# Side-chain changes in a nanobody modelled against ephrin type-A receptor 6

The target is a fibronectin type-III domain of human ephrin type-A receptor 6.

Target sequence: APSLIGVVRKDWASQNSIALSWQAPAFSNGAILDYEIKYYEKEHEQLTYSSTRSKAPSVIITGLKPATKYVFHIRVRTATGYSGYSQKFEFETGDE

Starting nanobody (the binder), numbered sequentially rather than by an antibody scheme: EVQLVESGGGLVQAGGSLRLSCVASGIKSNLDYMAWYRQPPGNERDWVATIVRGRTQYADSVKGRFTVSRDNAKNTLYLQMNSLEPEDTATYYCWDQLRRIWGQGTLVTVSS

Co-folded model of the target and the binder:
Amino acid sequence: APSLIGVVRKDWASQNSIALSWQAPAFSNGAILDYEIKYYEKEHEQLTYSSTRSKAPSVIITGLKPATKYVFHIRVRTATGYSGYSQKFEFETGDE
Amino acid sequence: EVQLVESGGGLVQAGGSLRLSCVASGIKSNLDYMAWYRQPPGNERDWVATIVRGRTQYADSVKGRFTVSRDNAKNTLYLQMNSLEPEDTATYYCWDQLRRIWGQGTLVTVSS
């Protein structure tokens, strides 16, 4: 299985978007197909969470509420399977 | 109105080099969240390289051979492609991740 995604960075945030980037896993047992990013609003953890995919080791998540904390974790997909999810990272949108 | 226009594609023999350009019009900020993708004939569009706030990352298949750079004064993103292989044959697209805009693509054909 691929190694876990380590550090996820917040590169930028607006009132309704958060830009994230990370390093590709140090080891993978096949070509990386994409990444799955799961996220949810911190104060509503018990509700449904959202996911999106990106072929690049970066993504911009849109449609977020202003001044709101979100929790993210990411896994990689390869031809031979998925990694586990990264640790959870908390990032906040901007005001307005 | 924001547009991305790629250029620099063409026919090249294996082992050769090309430099692709992606001119961004209508953008007044730095080219901070840009990427190159490629679509081989009959296949899906695949990620090639990303630049995020000056940090670059590359797909394993191109690492060491391709280099992304930018010239913010000219609003231009570049992809320098060296040691080209037939498997690099594809239409190459510039992607603005922040604005979710694709360019029209530029065809690169690498003959053996």

All structures and binding effects described here are computed, not measured, and the predictions may be mistaken.

1. The first round changes threonine 50 to leucine in the binder's CDR2, and the modelled interaction gets much stronger. Thr50 only grazes target Ala56, Pro57 and Ser58, whereas Leu50 rests against Pro57. A longer, nonpolar side chain probably suits the hydrocarbon face of this loop proline. The variant becomes the working design.

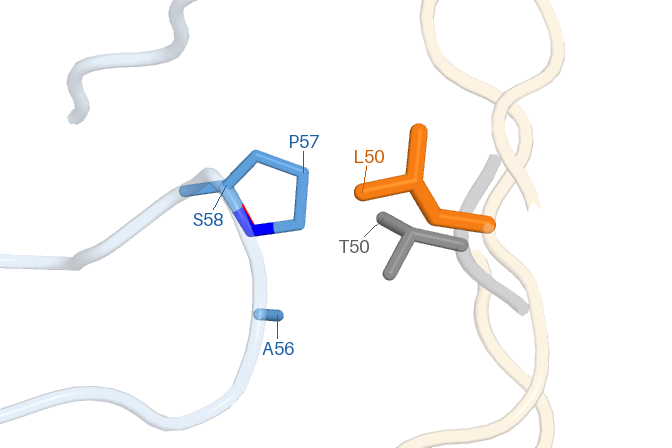
Threonine 50 to leucine near target Ala56, Pro57 and Ser58, with the old side chain in gray, the new one in orange and target residues in blue. The close-ups each come from a single predicted structure, whose polar contacts are dashed; the discussion ignores those that don't recur across predictions.

2. Changing valine 52 to isoleucine, also in CDR2, strengthens the modelled interaction. Val52 lies against target Asp11, while Ile52 makes only light contact with Asp11, Ser21 and Ser58. These contacts do not explain the gain. Ile52 is carried forward.

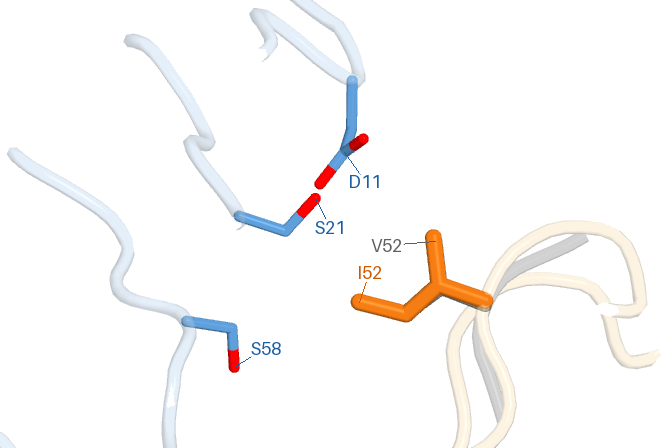
Valine 52 to isoleucine, with target Asp11, Ser21 and Ser58.

3. With glutamine 97 changed to methionine in CDR3, the modelled interaction gets weaker. Gln97 hydrogen-bonds to target Trp12 and leans on Ile60. Methionine lacks the amide and merely brushes Ser58 and Ile60, so it may simply fit this strand surface less well. The working design keeps Gln97.

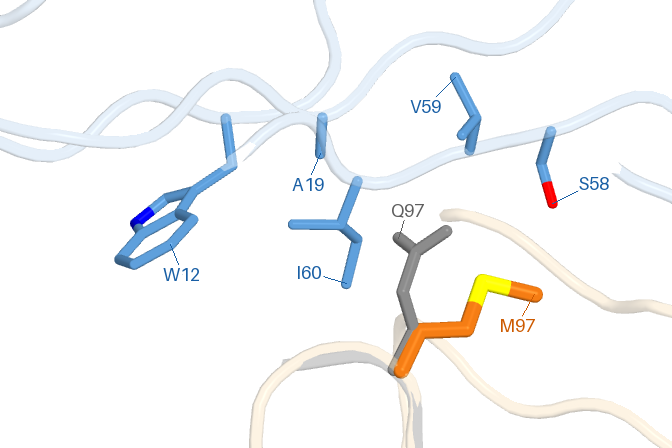
Glutamine 97 to methionine, with target Trp12, Ala19, Ser58, Val59 and Ile60.

4. Arginine 55 to glutamine, in CDR2, leaves the modelled interaction essentially unchanged. Arg55 sits near target Arg9, a pairing of like charges, and Gln55 has no persistent contact with the target. Removing the charge brings no evident benefit, which suggests that the repulsion costs little. Arg55 stays.

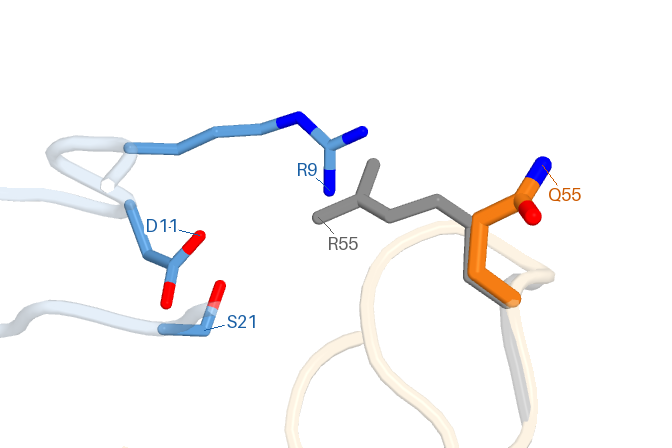
Arginine 55 to glutamine, with target Arg9, Asp11 and Ser21.

5. When glutamine 97 is changed to valine, the modelled interaction holds about level. Val97 gives up the hydrogen bond to target Trp12 and only skims Ile60. Elsewhere, binder Leu50 gains contact with target Ser58, while binder Tyr33 loses contact with Trp12. Valine has no amide either, so the missing hydrogen bond is unlikely to be the whole explanation for methionine in round 3. The change is not adopted.

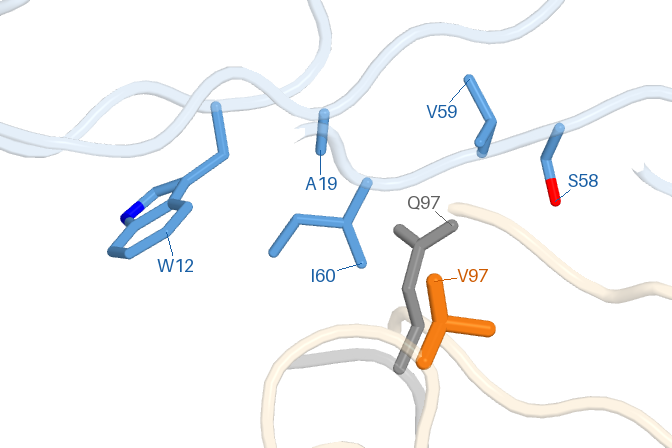
Glutamine 97 to valine, with target Trp12, Ala19, Ser58, Val59 and Ile60.

6. This round combines arginine 55 to tyrosine with glutamine 57 to proline, both in CDR2. The modelled interaction gets much weaker. Tyr55 lies against target Trp22 and Gln23 and hydrogen-bonds to the Trp22 backbone, and binder Gln97 gains contacts with target Trp12 and Ser58. Binder Pro57 still touches target Pro57, but loses the glutamine's contact with Gln23 and its hydrogen bonds to the backbone of Trp22 and Ala24. That loss is a plausible cause, although this round cannot separate the two changes. Neither is kept.

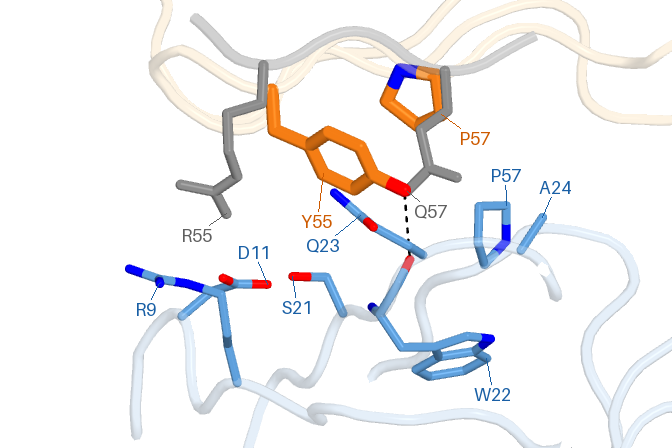
Arginine 55 to tyrosine and glutamine 57 to proline, with target Arg9, Asp11, Ser21, Trp22, Gln23, Ala24 and Pro57.

7. Arginine 55 to tyrosine on its own weakens the modelled interaction. The ring makes only glancing contact with target Arg9, and binder Gln97 loses its hydrogen bond to target Trp12. Since glutamine is tolerated at position 55, the ring's bulk is a likelier problem than the loss of charge. The larger drop in round 6 suggests that the proline adds a cost of its own. The working design stands.

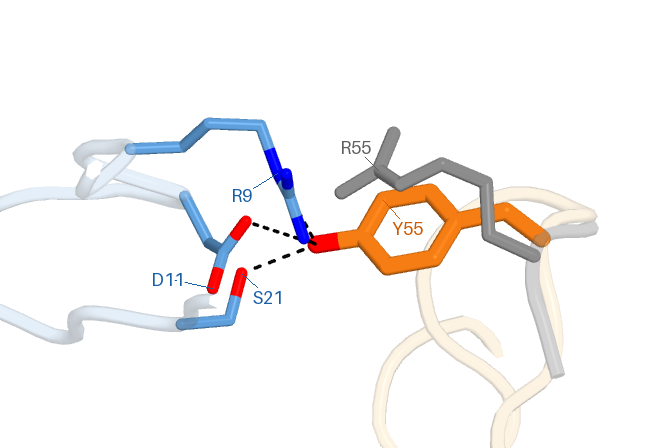
Arginine 55 to tyrosine, with target Arg9, Asp11 and Ser21.

8. On changing leucine 50 to tryptophan, the modelled interaction becomes far weaker. Trp50 reaches target Ser21 and Ser58 as well as Pro57, but its neighbours rearrange. Binder Tyr33 loses its backbone hydrogen bond and other contact with target Asp11 and meets Ala19 and Ile60, while binder Gln97 loses its bond to Trp12. The indole appears too large to fit without disturbing the interface. Leu50 is retained.

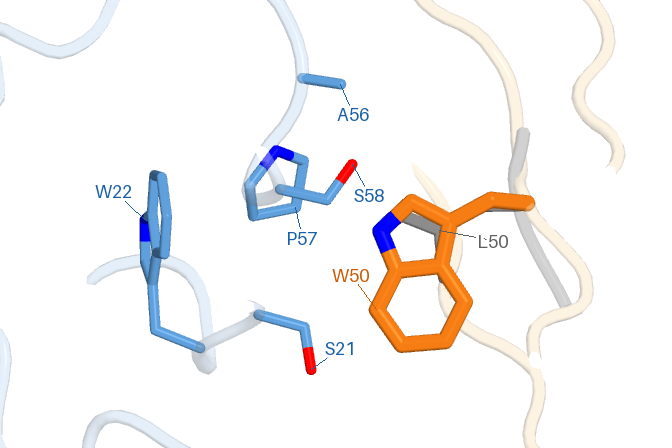
Leucine 50 to tryptophan, with target Ser21, Trp22, Ala56, Pro57 and Ser58.

9. Tyrosine 33 to glycine in CDR1, together with leucine 98 to isoleucine in CDR3, makes the modelled interaction stronger. Tyr33 lies against target Asp11 and Trp12 and hydrogen-bonds to the Asp11 backbone, whereas Gly33 scarcely reaches Trp12. Ile98 sits against Trp12, as the leucine does. Binder Ile52, Arg53 and Arg100 gain contact with target Trp12, Asp11 and Thr62, respectively, although Gln97 loses its bond to Trp12. Removing the ring may let these neighbours settle closer, but neither change can be credited alone. Both enter the working design.

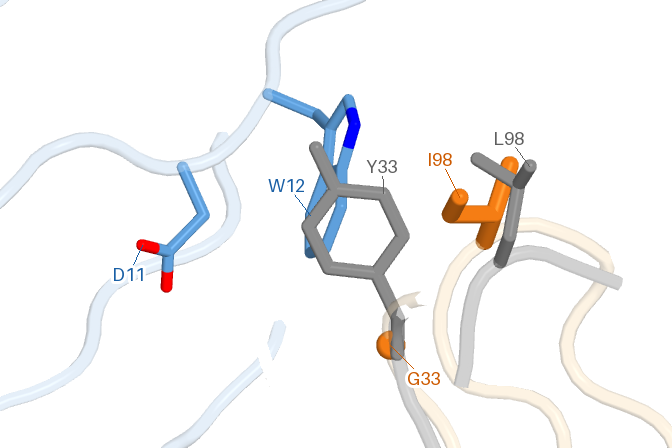
Tyrosine 33 to glycine and leucine 98 to isoleucine, with target Asp11 and Trp12.

10. The change of glutamine 57 to leucine gives a much weaker modelled interaction. Gln57 hydrogen-bonds to the backbone of target Trp22 and lies against Gln23 and Pro57; leucine only brushes Trp22 and Pro57. Binder Arg55 gains a hydrogen bond to target Ser21, but Leu50 comes away from target Pro57 and Ile52 from Trp12. As in round 6, the exposed backbone of this target loop seems to need a polar partner. Gln57 remains.

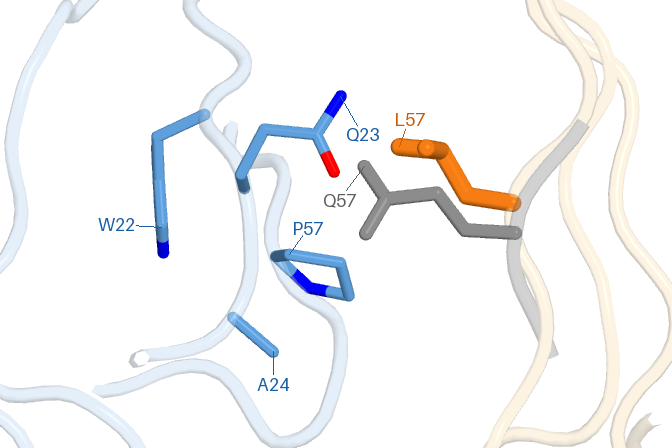
Glutamine 57 to leucine, with target Trp22, Gln23, Ala24 and Pro57.

11. Leucine 50 to glutamine is paired with glutamine 97 to arginine, and the modelled interaction weakens sharply. Gln50 keeps contact with target Pro57 and hydrogen-bonds to Ser58. Arg97 trades contact with target Ile60 for a salt bridge to Asp11 and hydrogen bonds to the backbone of Leu20 and Val59. Binder Asp46 also gains a salt bridge to target Lys55. However, binder Ile52 shifts from Asp11 and Trp12 to Ser21, and binder Arg53 loses its bond to the Asp11 backbone and approaches the like-charged target Arg9. The new polar contacts may displace more useful ones, though either change could be responsible. Both are dropped.

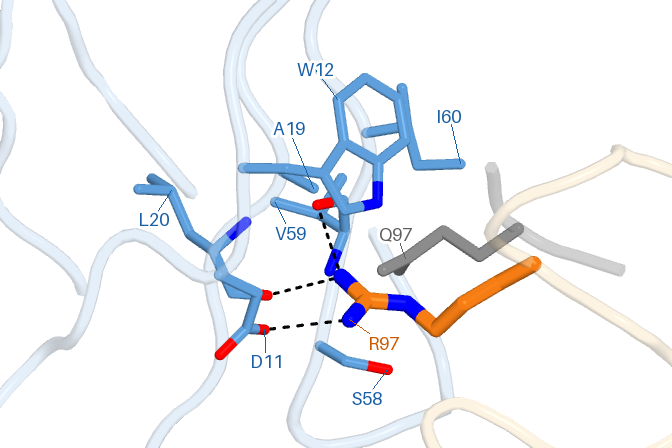
Glutamine 97 to arginine, with target Asp11, Trp12, Ala19, Leu20, Ser58, Val59 and Ile60.

12. Arginine 53 to methionine, in CDR2, leaves the modelled interaction far weaker. Arg53 hydrogen-bonds to the backbone of target Asp11 and lies along Asp11 and Trp12. Methionine retains only the contact with Asp11, while binder Ile52 and Arg100 lose touch with target Trp12 and Thr62, respectively. The arginine's hydrogen-bonding tip, and perhaps its charge beside an aspartate, may anchor this side of the interface. Arg53 is kept.

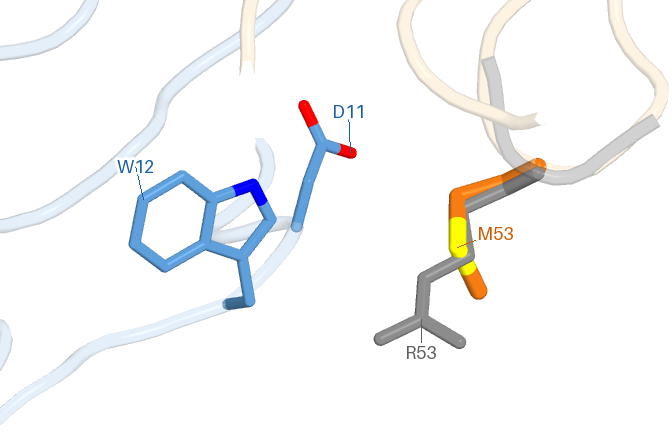
Arginine 53 to methionine, with target Asp11 and Trp12.

13. After isoleucine 52 is changed to lysine, the modelled interaction gets much weaker. Ile52 rests against target Asp11 and Trp12, but the lysine variant cannot be placed reliably on the target, so its contacts are unknown. A charged, flexible side chain may be a poor substitute for a compact nonpolar one, even near an aspartate. The working design keeps Ile52.

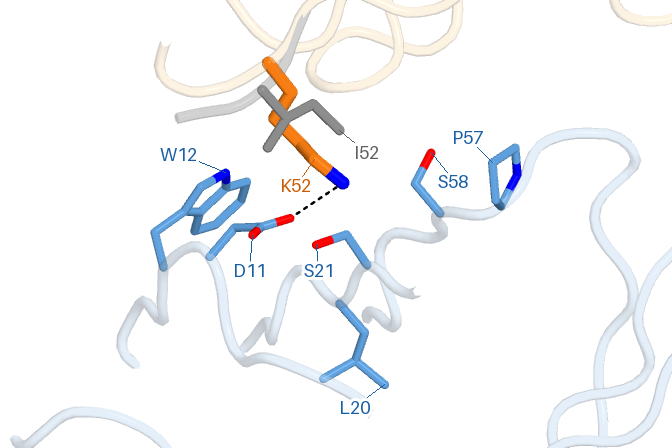
Isoleucine 52 to lysine, with target Asp11, Trp12, Leu20, Ser21, Pro57 and Ser58.

14. Combining leucine 50 to glutamine with isoleucine 52 to histidine greatly weakens the modelled interaction. In the working design, Leu50 meets target Pro57 and Ile52 meets Asp11 and Trp12. The variant's position on the target is too uncertain to assign new contacts. Making both nonpolar side chains polar is a plausible cause, but their shares cannot be separated. Neither change is retained.

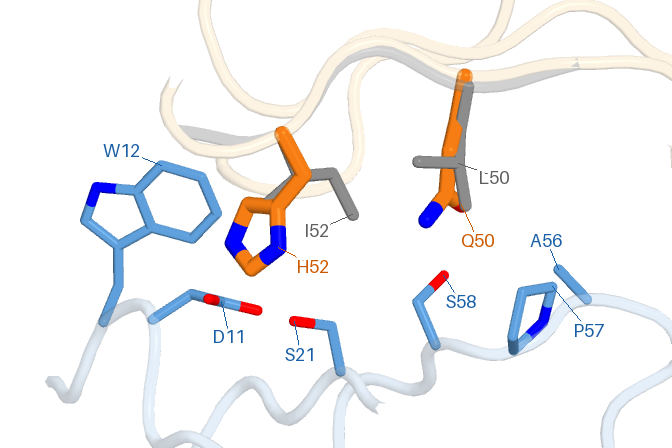
Leucine 50 to glutamine and isoleucine 52 to histidine, laid onto the earlier design's pose, with target Asp11, Trp12, Ser21, Ala56, Pro57 and Ser58.

15. With glutamine 97 changed to arginine and isoleucine 98 back to leucine, the modelled interaction is much weaker. Leu98 preserves contact with target Trp12. Arg97 leaves Ile60, touches Ser58, and again forms a salt bridge to Asp11 and hydrogen bonds to the Leu20 and Val59 backbone. Binder Ile52 loses Asp11 and Trp12, while binder Arg53 exchanges its backbone bond to Asp11 for a salt bridge and nears target Arg9. The resemblance to round 11 points to Arg97, although it is never tested alone. Both changes are discarded.

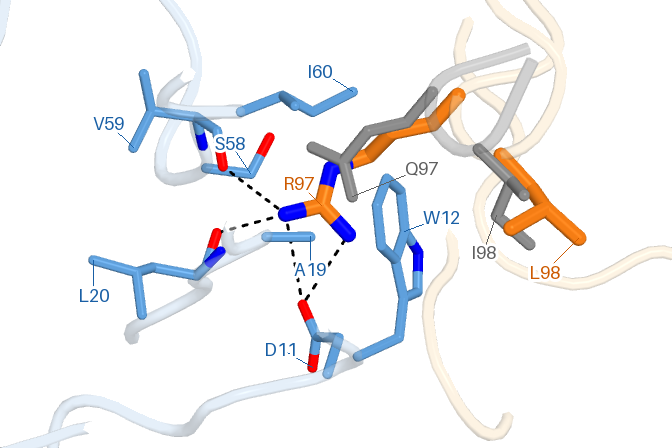
Glutamine 97 to arginine and isoleucine 98 to leucine, with target Asp11, Trp12, Ala19, Leu20, Ser58, Val59 and Ile60.

16. Changing glycine 33 to leucine makes the modelled interaction stronger. Gly33 hardly reaches target Trp12, whereas Leu33 sits against Asp11. Binder Gln97 gains contact with target Val59, although Ile52 loses contact with Trp12 and Arg53 lies less closely against Asp11. Leucine may fill the space left by tyrosine without the bulk of a ring. The change is kept.

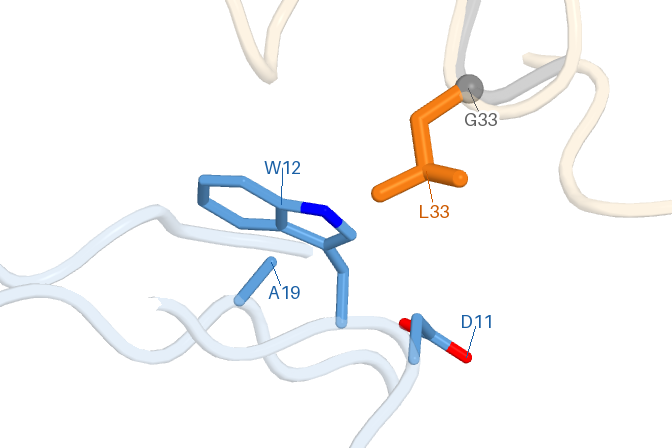
Glycine 33 to leucine, with target Asp11, Trp12 and Ala19.

The design from round 16 is the best overall, carrying Leu33, Leu50, Ile52 and Ile98 in place of the starting residues. Its modelled interaction is much stronger than that of the starting nanobody, and its interface is predicted with confidence.

Final sequence: EVQLVESGGGLVQAGGSLRLSCVASGIKSNLDLMAWYRQPPGNERDWVALIIRGRTQYADSVKGRFTVSRDNAKNTLYLQMNSLEPEDTATYYCWDQIRRIWGQGTLVTVSS

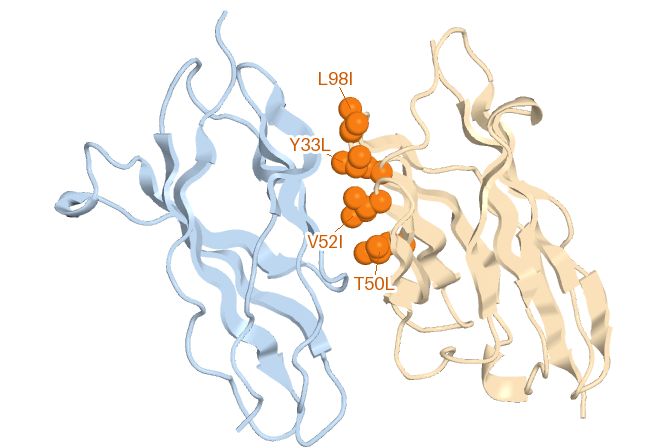
The whole final complex, with the target in pale blue, the binder in pale orange and side chains that differ from the start as orange spheres.

Against this target, the predictions favor medium-sized aliphatic side chains at binder positions 33 and 52 beside target Asp11, at 50 against Pro57, and at 98 against Trp12. They also favor polar partners for the target's backbone: binder Arg53 for Asp11, and Gln57 for Trp22 and Ala24. Binder Gln97 hydrogen-bonds to target Ser58 and lies against Val59 and Ile60, though valine does about as well in an earlier design. Position 55 accepts arginine or glutamine. Binder Arg100 meets target Ile60 and Thr62, and framework residues Glu44, Arg45 and Trp47 hold the target's Lys55 to Pro57 loop through a salt bridge, a backbone hydrogen bond and nonpolar contact; these positions are never varied.

The predictions disfavor tryptophan at 50, tyrosine at 55, lysine at 52, methionine at 97, and nonpolar replacements at 53 or 57. Glutamine at 50, histidine at 52 and arginine at 97 also fare poorly, though only in paired changes. Overall, they favor well-fitted nonpolar side chains that preserve the backbone hydrogen bonds of Arg53 and Gln57 over added bulk or charge that displaces neighbouring contacts.